Computed binding of nanobody mutants to a DUF460 domain-containing protein

His39 is the most distinctive residue of this site: an aromatic, polar side chain on a helix of the target, a DUF460 domain-containing protein from an unclassified member of Candidatus Nanohaloarchaea. Around it lie the helix residues Ile42, Arg43, Val46 and Glu47, a second helical stretch at Ser70, Ser71 and Leu72, and loop residues including Met1, Glu3, Gly49, Tyr50 and Pro51. The surface is therefore part greasy and part charged.

Target sequence: MNEKPLIIGIDPGNTSAVAALNLNGETEFLISRKEFSHHEIIRIIVENGYPLVIAADREEIPSTVNKIASSLGAKKFTPENDLSRRRKDKLGKGDNSHEKDAYASALHAYKSLSKQIRKINSRAETDSEKLDVARKHLLKT

The binder is a nanobody, numbered sequentially along its chain.

Starting nanobody sequence: QVQLQESGGGLVQAGGSLRLSCAASGSNFSNAAMGWYRQAPGKQREFVAISRASINIPAGSVKGRFTISRDNAKNTVYLQMNSLEPEDTAVYYCNVFINGREYWGQGTQVTVSA

The predicted pose of the binder on its target:
């Protein structure tokens, strides 16, 4: 069953990166590619789970990230202020700066939503049940 | 070898409905990501919907009008398109990803007249 709820960070650009954390904060995947197309990003996300949250590292969501999140019906997450370089360096993980920035975006969202995530985890055991709880408590409308 | 057969396109008046089908053969597709993209003249190919296992996700721009579903016994993914508008006019492509490989259909034309 491949319904694993994912918290996704996307760092867009000529080289784009995508990070995915599960609801325990563990890394499910972390990948970067030059000229990483929207359909490839969508496919890789859906192959690995259900995109519950899609996050960026800037308060104003980049147009690419916004379009992918809207396409997938994911909750959009942005920080109150752009994540500073120091903050991204502290939170980041990966083989290059793009992966580190994508990971930092995902991890910041994970930490910011920790109360809601704990509620999901306490009320559900299976991924399918977690998605049902998430739809009621995390996803608006 | 994987083969995709698209059907269900055509001409329809605004407000009408169409159902697209994509039948896949040559593998076990129960775990495949299967979906639909579209491309209007002069525009980039655009995500429409994707299905994998029990997950069915329409693009936000078509949510509430388009529904993706699948029949695993027939290895077929469907796109039900309701409340069609002229802006939905495009070639619709079936997309399948399985065993690390991506496959595209030849496309089926959908034309929505005012």
């Amino acid at each position: 069953m491949n319904e694993k709820p994912l918290i996704i960070g996307i760092d867009p650009g000529n080289t784009s990166a995508v990070a995915a954390l599960n609801l325990n904060g563990e890394t499910e995947f972390l990948i970067s590619r030059k000229e990483f197309s929207h359909h490839e990003i969508i496919r890789i996300i859906v192959e690995n789970g259900y995109p519950l949250v899609i996050a960026a590292d800037r308060e104003e969501i980049p147009s690419t990230v916004n379009k992918i999140a809207s396409s997938l019906g994911a909750k959009k997450f942005t920080p109150e202020n752009d994540l500073s370089r120091r903050r991204k360096d502290k939170l980041g993980k990966g083989d290059n700066s793009h992966e580190k920035d994508a990971y930092a975006s995902a991890l910041h969202a994970y930490k910011s939503l920790s109360k809601q995530i704990r509620k999901i985890n306490s009320r559900a055991e299976t991924d399918s049940e977690k998605l049902d709880v998430a739809r009621k408590h995390l996803l608006k409308t | 070898q994987v083969q995709l057969q698209e059907s269900g396109g055509g001409l329809v008046q605004a407000g009408g409905s169409l159902r697209l089908s994509c039948a896949a053969s040559g593998s076990n597709f129960s775990n495949a990501a299967m979906g639909w993209y579209r491309q209007a003249p002069g525009k980039q190919r655009e995500f429409v919907a994707i299905s994998r296992a029990s997950i069915n996700i329409p693009a936000g721009s078509v949510k509430g009008r388009f529904t993706i579903s699948r029949d695993n016994a027939k290895n077929t993914v469907y796109l039900q398109m309701n409340s069609l508008e002229p802006e939905d006019t495009a070639v619709y492509y079936c997309n399948v990803f399985i065993n690390g490989r991506e496959y595209w259909g030849q496309g089926t034309q959908v034309t929505v007249s005012a």

All structures and binding effects described here are computed, not measured, and whether any of these designs really binds is unknown.

In the starting model, the nanobody's Tyr37 and Trp104 lie against His39, and its Glu102 hydrogen-bonds to the same residue. CDR2 covers the rest of the site, with Phe97 of CDR3 beside Arg43 and Glu47. Each mutant below is compared with the parent sequence, meaning the best design up to that point.

1. Mutant 1 carries the edits N31Y (CDR1) and F97L (CDR3), and it is predicted to bind much worse. In the parent sequence Phe97 rests on target Arg43 and Glu47, while Asn31 has no lasting contact. The model finds no reliable placement for the mutant. Leucine lacks the aromatic ring that may suit Arg43, but the two edits are not separated. The parent sequence stands.

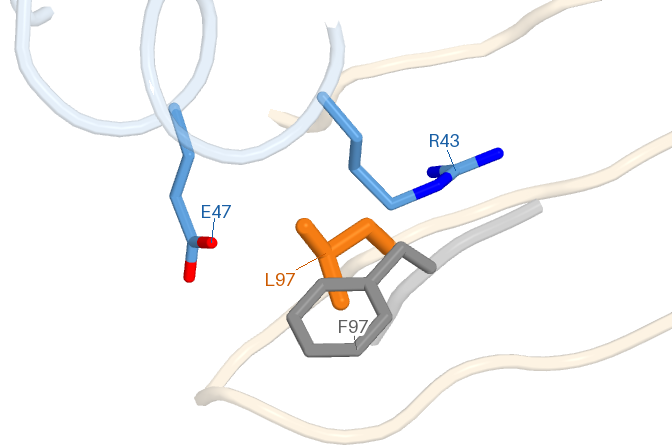
F97L beside target residues Arg43 and Glu47, with the old side chain gray, the new one orange and the target blue. Here and below, any dashes link polar atoms that lie close in one sampled model; the text goes by what most predictions agree on, which may be fewer bonds.

2. With F97L and N99G, both in CDR3, predicted affinity decreases. Phe97 again gives up its place on Arg43 and Glu47, and Asn99 had no steady contact to lose. The mutant's pose is uncertain, so the contacts cannot apportion the loss; glycine may also loosen the loop. Neither edit is kept.

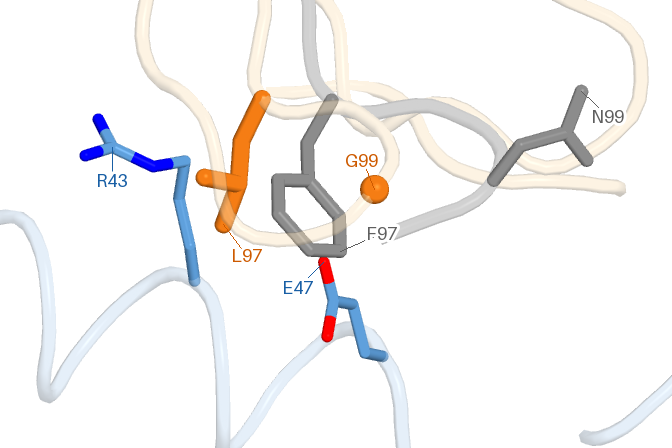
F97L and N99G, with target residues Arg43 and Glu47.

3. I57L and A59Q both fall in CDR2, and with them the modelled interface deteriorates greatly. Ile57 sits on target Tyr50, Pro51 and Leu72, and Ala59 lightly touches Ser70 and Ser71. Leucine is as greasy as isoleucine but differently branched, and glutamine is much larger than alanine; either change may disturb the fit. The parent sequence is unchanged.

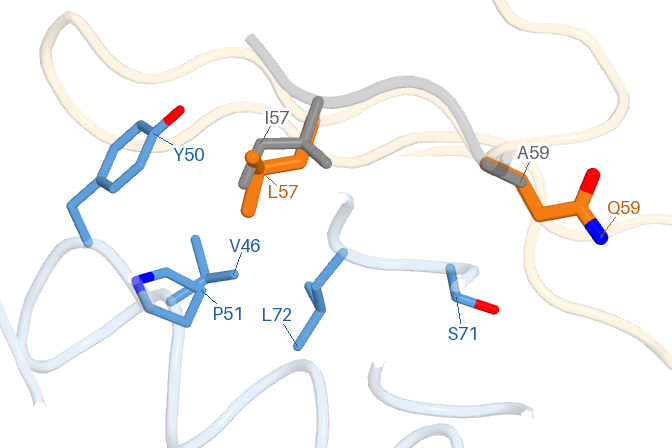
I57L and A59Q, with target residues Val46, Tyr50, Pro51, Ser71 and Leu72.

4. The edits I57V (CDR2) and E102D (CDR3) make up mutant 4, which is predicted to bind much worse. At 57, valine is smaller than isoleucine and may fill less of the space by Tyr50, Pro51 and Leu72. At 102, the hydrogen bond from Glu102 to target His39 is at stake, though aspartate keeps the negative charge. No trustworthy pose shows which matters, and both edits are dropped.

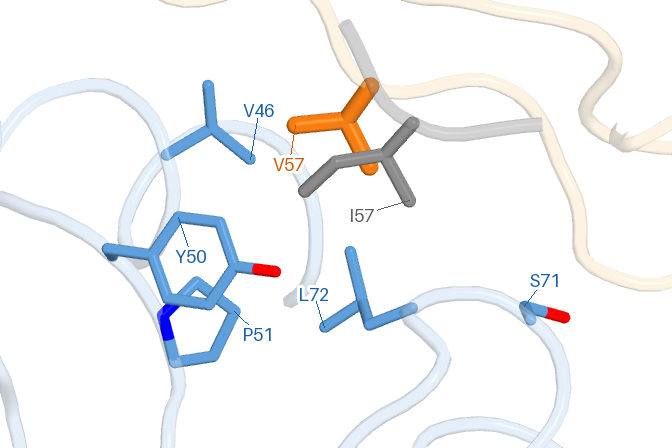
I57V, with target residues Val46, Tyr50, Pro51, Ser71 and Leu72.

5. Three CDR2 edits, R52Y, I55N and A59Y, come together here, and predicted affinity decreases sharply. Arg52 lies along Val46 and Glu47 and its side chain hydrogen-bonds to the backbone of Glu47; Ile55 covers Glu3, Gly49 and Tyr50. Tyrosine removes the positive charge near Glu47, and asparagine swaps a greasy side chain for a polar one, a plausible joint cost. The parent sequence remains.

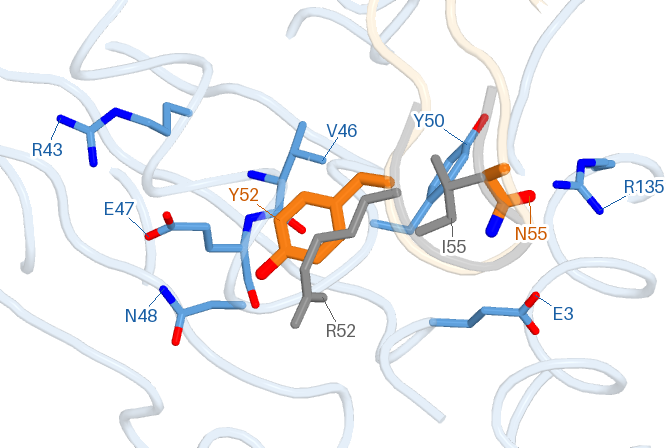
R52Y and I55N laid onto the earlier design's pose, with target residues including Glu3, Val46, Glu47 and Tyr50.

6. Mutant 6 combines I50W and R52V in CDR2, and the modelled interface deteriorates greatly. Ile50 rests on target Val46, next to the contacts of Arg52 with Val46 and Glu47. Valine cannot supply the charge or side-chain hydrogen bond of arginine, and tryptophan is far bulkier than isoleucine, so both edits are suspect. Neither is carried forward.

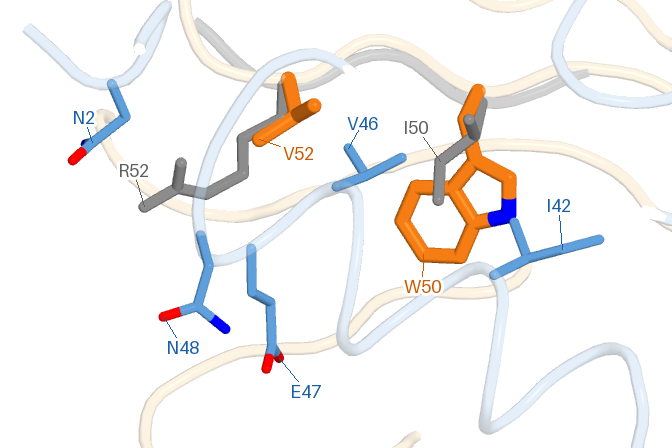
I50W and R52V laid onto the earlier design's pose, with target residues including Ile42, Val46 and Glu47.

7. I57R and P58L are neighbours in CDR2; the mutant holding them is predicted to bind much worse. Position 57 faces Tyr50, Pro51 and Leu72, where a charged arginine probably suits the surroundings less than isoleucine does. Pro58 only grazes Ser71, and its share of the loss is unknown. The parent sequence stays as it was.

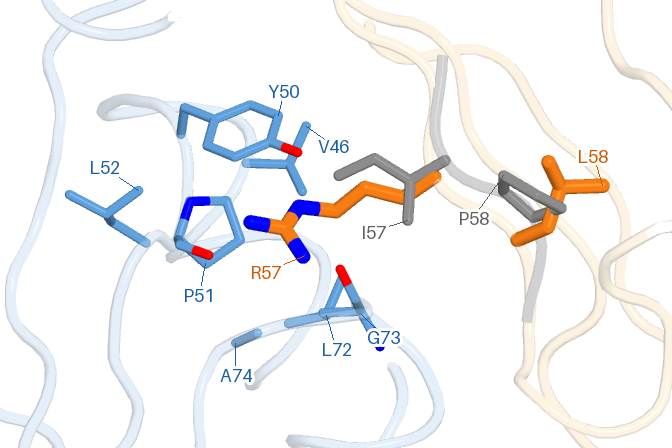
I57R and P58L laid onto the earlier design's pose, with target residues including Tyr50, Pro51 and Leu72.

8. In mutant 8, I57L (CDR2) joins F97L (CDR3), and predicted affinity decreases. These positions touch separate patches: Ile57 meets Tyr50, Pro51 and Leu72, while Phe97 meets Arg43 and Glu47. Both replacements stay greasy, so loss of shape or aromaticity is a likelier cause than polarity. Both edits are set aside.

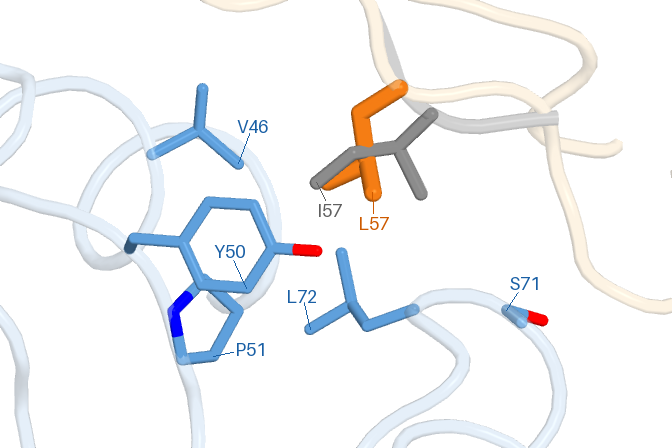
I57L, with target residues Val46, Tyr50, Pro51, Ser71 and Leu72.

9. S54T is added to I57L and F97L in this mutant, which is predicted to bind much worse than the parent sequence. Ser54, in CDR2, touches and hydrogen-bonds to target Glu3. Threonine keeps the hydroxyl but adds bulk. The loss is larger than for I57L and F97L without it, which hints that S54T does not help, though no dependable pose explains why. The parent sequence is retained.

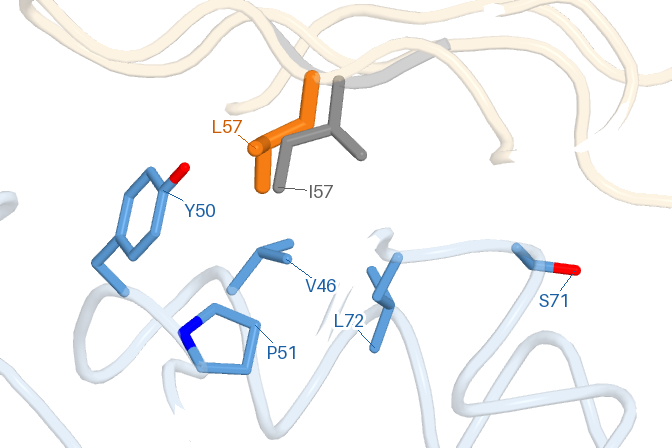
I57L, with target residues Val46, Tyr50, Pro51, Ser71 and Leu72.

10. The edits A53G (CDR2) and E102D (CDR3) form mutant 10, and predicted affinity increases greatly. Asp102 keeps the hydrogen bond to target His39, so the shorter acid still serves there. Gly53 makes only a slight contact with Met1, where Ala53 had none that lasted. These contacts do not account for so large a gain, nor show which edit brings it. Both are carried forward into a new parent sequence.

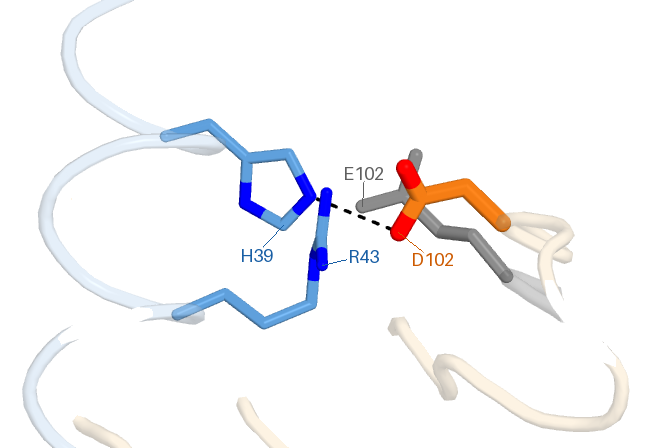
E102D, with target residues His39 and Arg43.

11. Mutant 11 has S54R and I57V in CDR2 and D102T in CDR3; it is predicted to bind much worse. In the new parent sequence Ser54 touches Met1 and Glu3 and hydrogen-bonds to Glu3, Ile57 keeps its greasy patch, and Asp102 bonds to His39. Threonine has no negative charge to offer His39, one possible cause among three. The parent sequence holds.

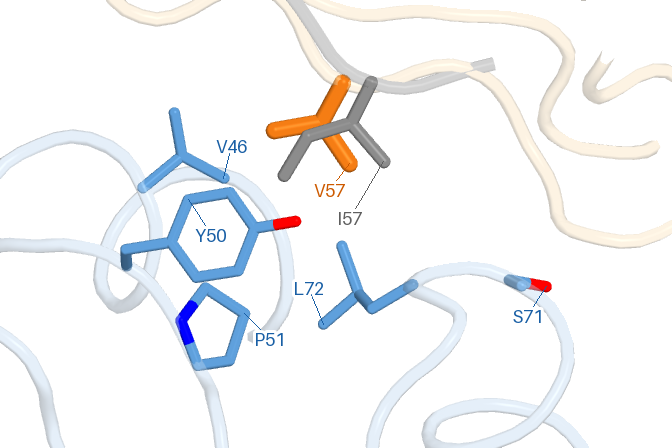
I57V, with target residues Val46, Tyr50, Pro51, Ser71 and Leu72.

12. With I50V (CDR2) and N95G (CDR3), the modelled interface deteriorates greatly. Ile50 now covers both Ile42 and Val46, and valine offers less greasy surface to them. Asn95 makes marginal contact with His39, which glycine, having no side chain, cannot reproduce. The separate effects are unresolved, and neither edit is kept.

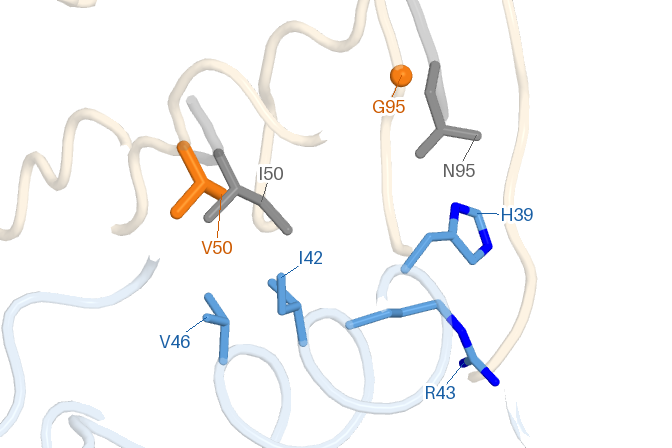
I50V and N95G, with target residues His39, Ile42, Arg43 and Val46.

13. I50W and I57W in CDR2 accompany D102T in CDR3, and predicted affinity decreases sharply. Both isoleucines sit against greasy target residues, Ile50 on Ile42 and Val46, Ile57 on Tyr50, Pro51 and Leu72. Tryptophan is also greasy, so its size is the likelier difficulty, but the loss of Asp102 clouds the comparison. The parent sequence is unaltered.

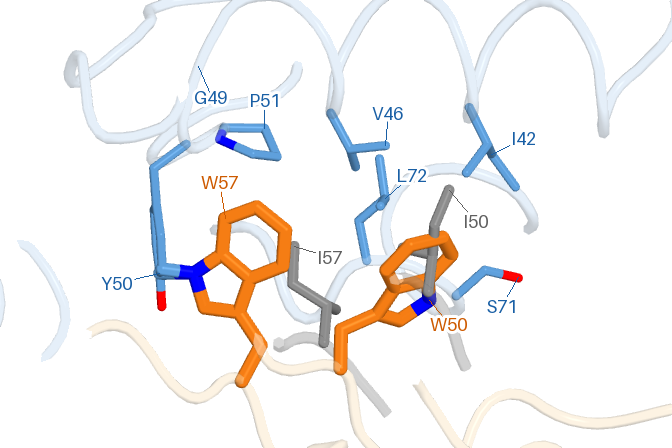
I50W and I57W, with target residues including Ile42, Val46, Tyr50, Pro51 and Leu72.

14. The edits I55V and A59N, both in CDR2, give a mutant that is predicted to bind better. Val55 still touches Glu3 but no longer Gly49. Asn59, in contrast, settles on Ser71, which Ala59 only brushed. A polar side chain beside the serine may offset the smaller one at 55, though the edits are not tested apart. Both enter the parent sequence.

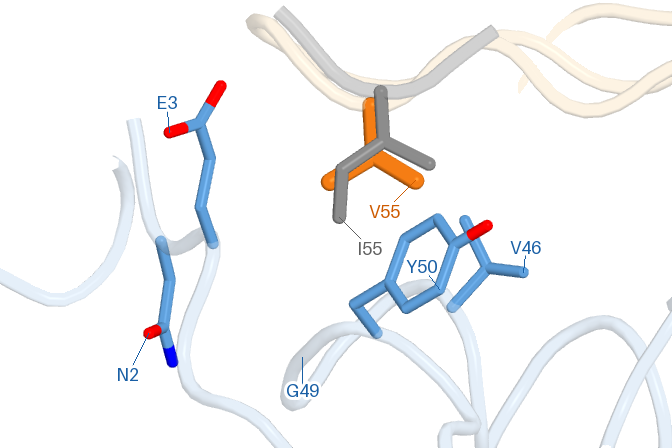
I55V, with target residues Asn2, Glu3, Val46, Gly49 and Tyr50.

15. Mutant 15 brings together N28D and A33I in CDR1 and F97L in CDR3, and it is predicted to bind much worse. Phe97 lies on Arg43 in this parent sequence, Ala33 brushes the same residue, and Asn28 has no steady contact. Losing the aromatic ring beside Arg43 is again a possible reason, as is the added bulk at 33. None of the three edits is kept.

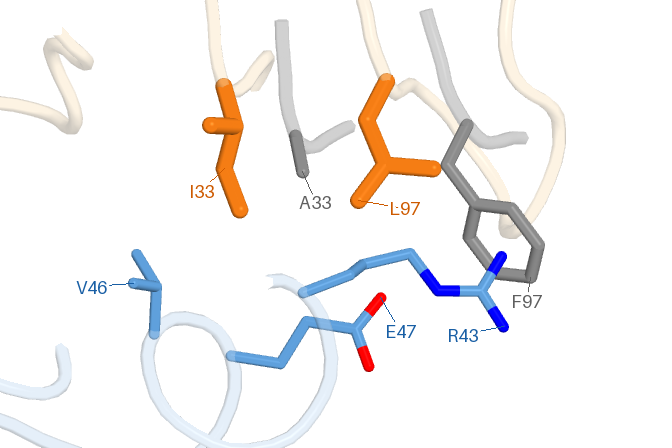
A33I and F97L, with target residues Arg43, Val46 and Glu47.

16. A32S (CDR1), V55I and P58V (both CDR2) are combined, and the modelled interface improves. Ile55 returns to its starting identity and reaches Glu3, Val46, Gly49 and Tyr50, whereas Val55 touched only Glu3. Its larger greasy side chain plausibly contributes. Ser32 has no steady contact, and Val58 grazes Ser71 much as Pro58 did. All three edits are carried forward.

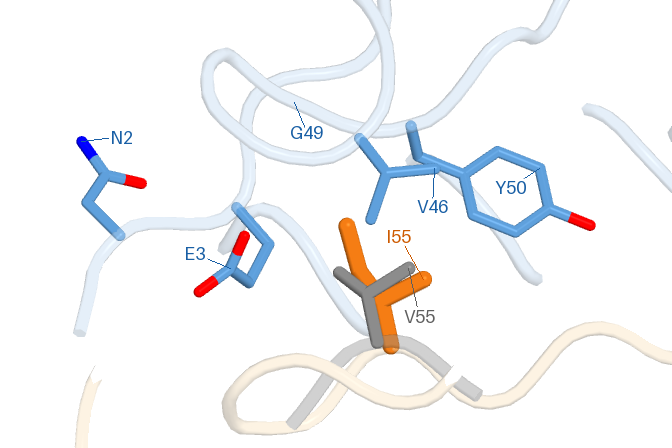
V55I, with target residues Asn2, Glu3, Val46, Gly49 and Tyr50.

17. Finally come S54T and I55D in CDR2 with F97H in CDR3, and predicted affinity decreases sharply. Ile55 has its broad contact with Glu3, Val46, Gly49 and Tyr50, Phe97 covers Arg43, and Ser54 just reaches Glu3. Aspartate is charged where isoleucine was greasy, and would probably be repelled by Glu3. The other edits may add to the loss, and the parent sequence remains that of mutant 16.

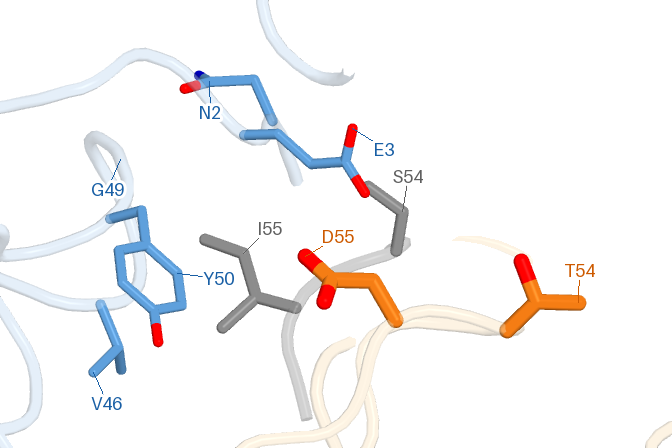
S54T and I55D, with target residues Asn2, Glu3, Val46, Gly49 and Tyr50.

The best design overall is therefore mutant 16, predicted to bind much better than the starting nanobody. It differs from it by A32S, A53G, P58V, A59N and E102D.

Final nanobody sequence: QVQLQESGGGLVQAGGSLRLSCAASGSNFSNSAMGWYRQAPGKQREFVAISRGSINIVNGSVKGRFTISRDNAKNTVYLQMNSLEPEDTAVYYCNVFINGRDYWGQGTQVTVSA

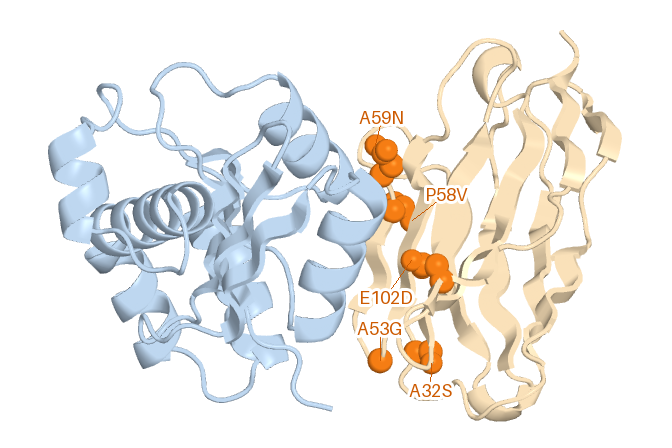
The whole final complex, target pale blue and nanobody pale orange, with the side chains that differ from the start as orange spheres.

What this target wants from a binder

The predictions favor an acid at 102 facing His39, alongside Tyr37 and Trp104. Aspartate serves in the best design, and both mutants with threonine there fare much worse. They also favor isoleucine at 50, against Val46, and at 57, against Tyr50, Pro51 and Leu72; every replacement tried at either position belongs to a losing mutant. At 55, isoleucine makes the broadest contact, valine is tolerated, and the polar asparagine and aspartate appear only in losing mutants.

Arg52 is best kept for its contacts with Val46 and Glu47, and Phe97 for its place on Arg43. Asn59 suits Ser71, to which it hydrogen-bonds in the final model, while glutamine and tyrosine there accompany losses. Ser54 is also safest left alone. What to avoid, then, is charge or excess bulk on the greasy CDR2 patch and the loss of the aromatic ring at 97. These lessons stay tentative, because no edit was ever tested alone.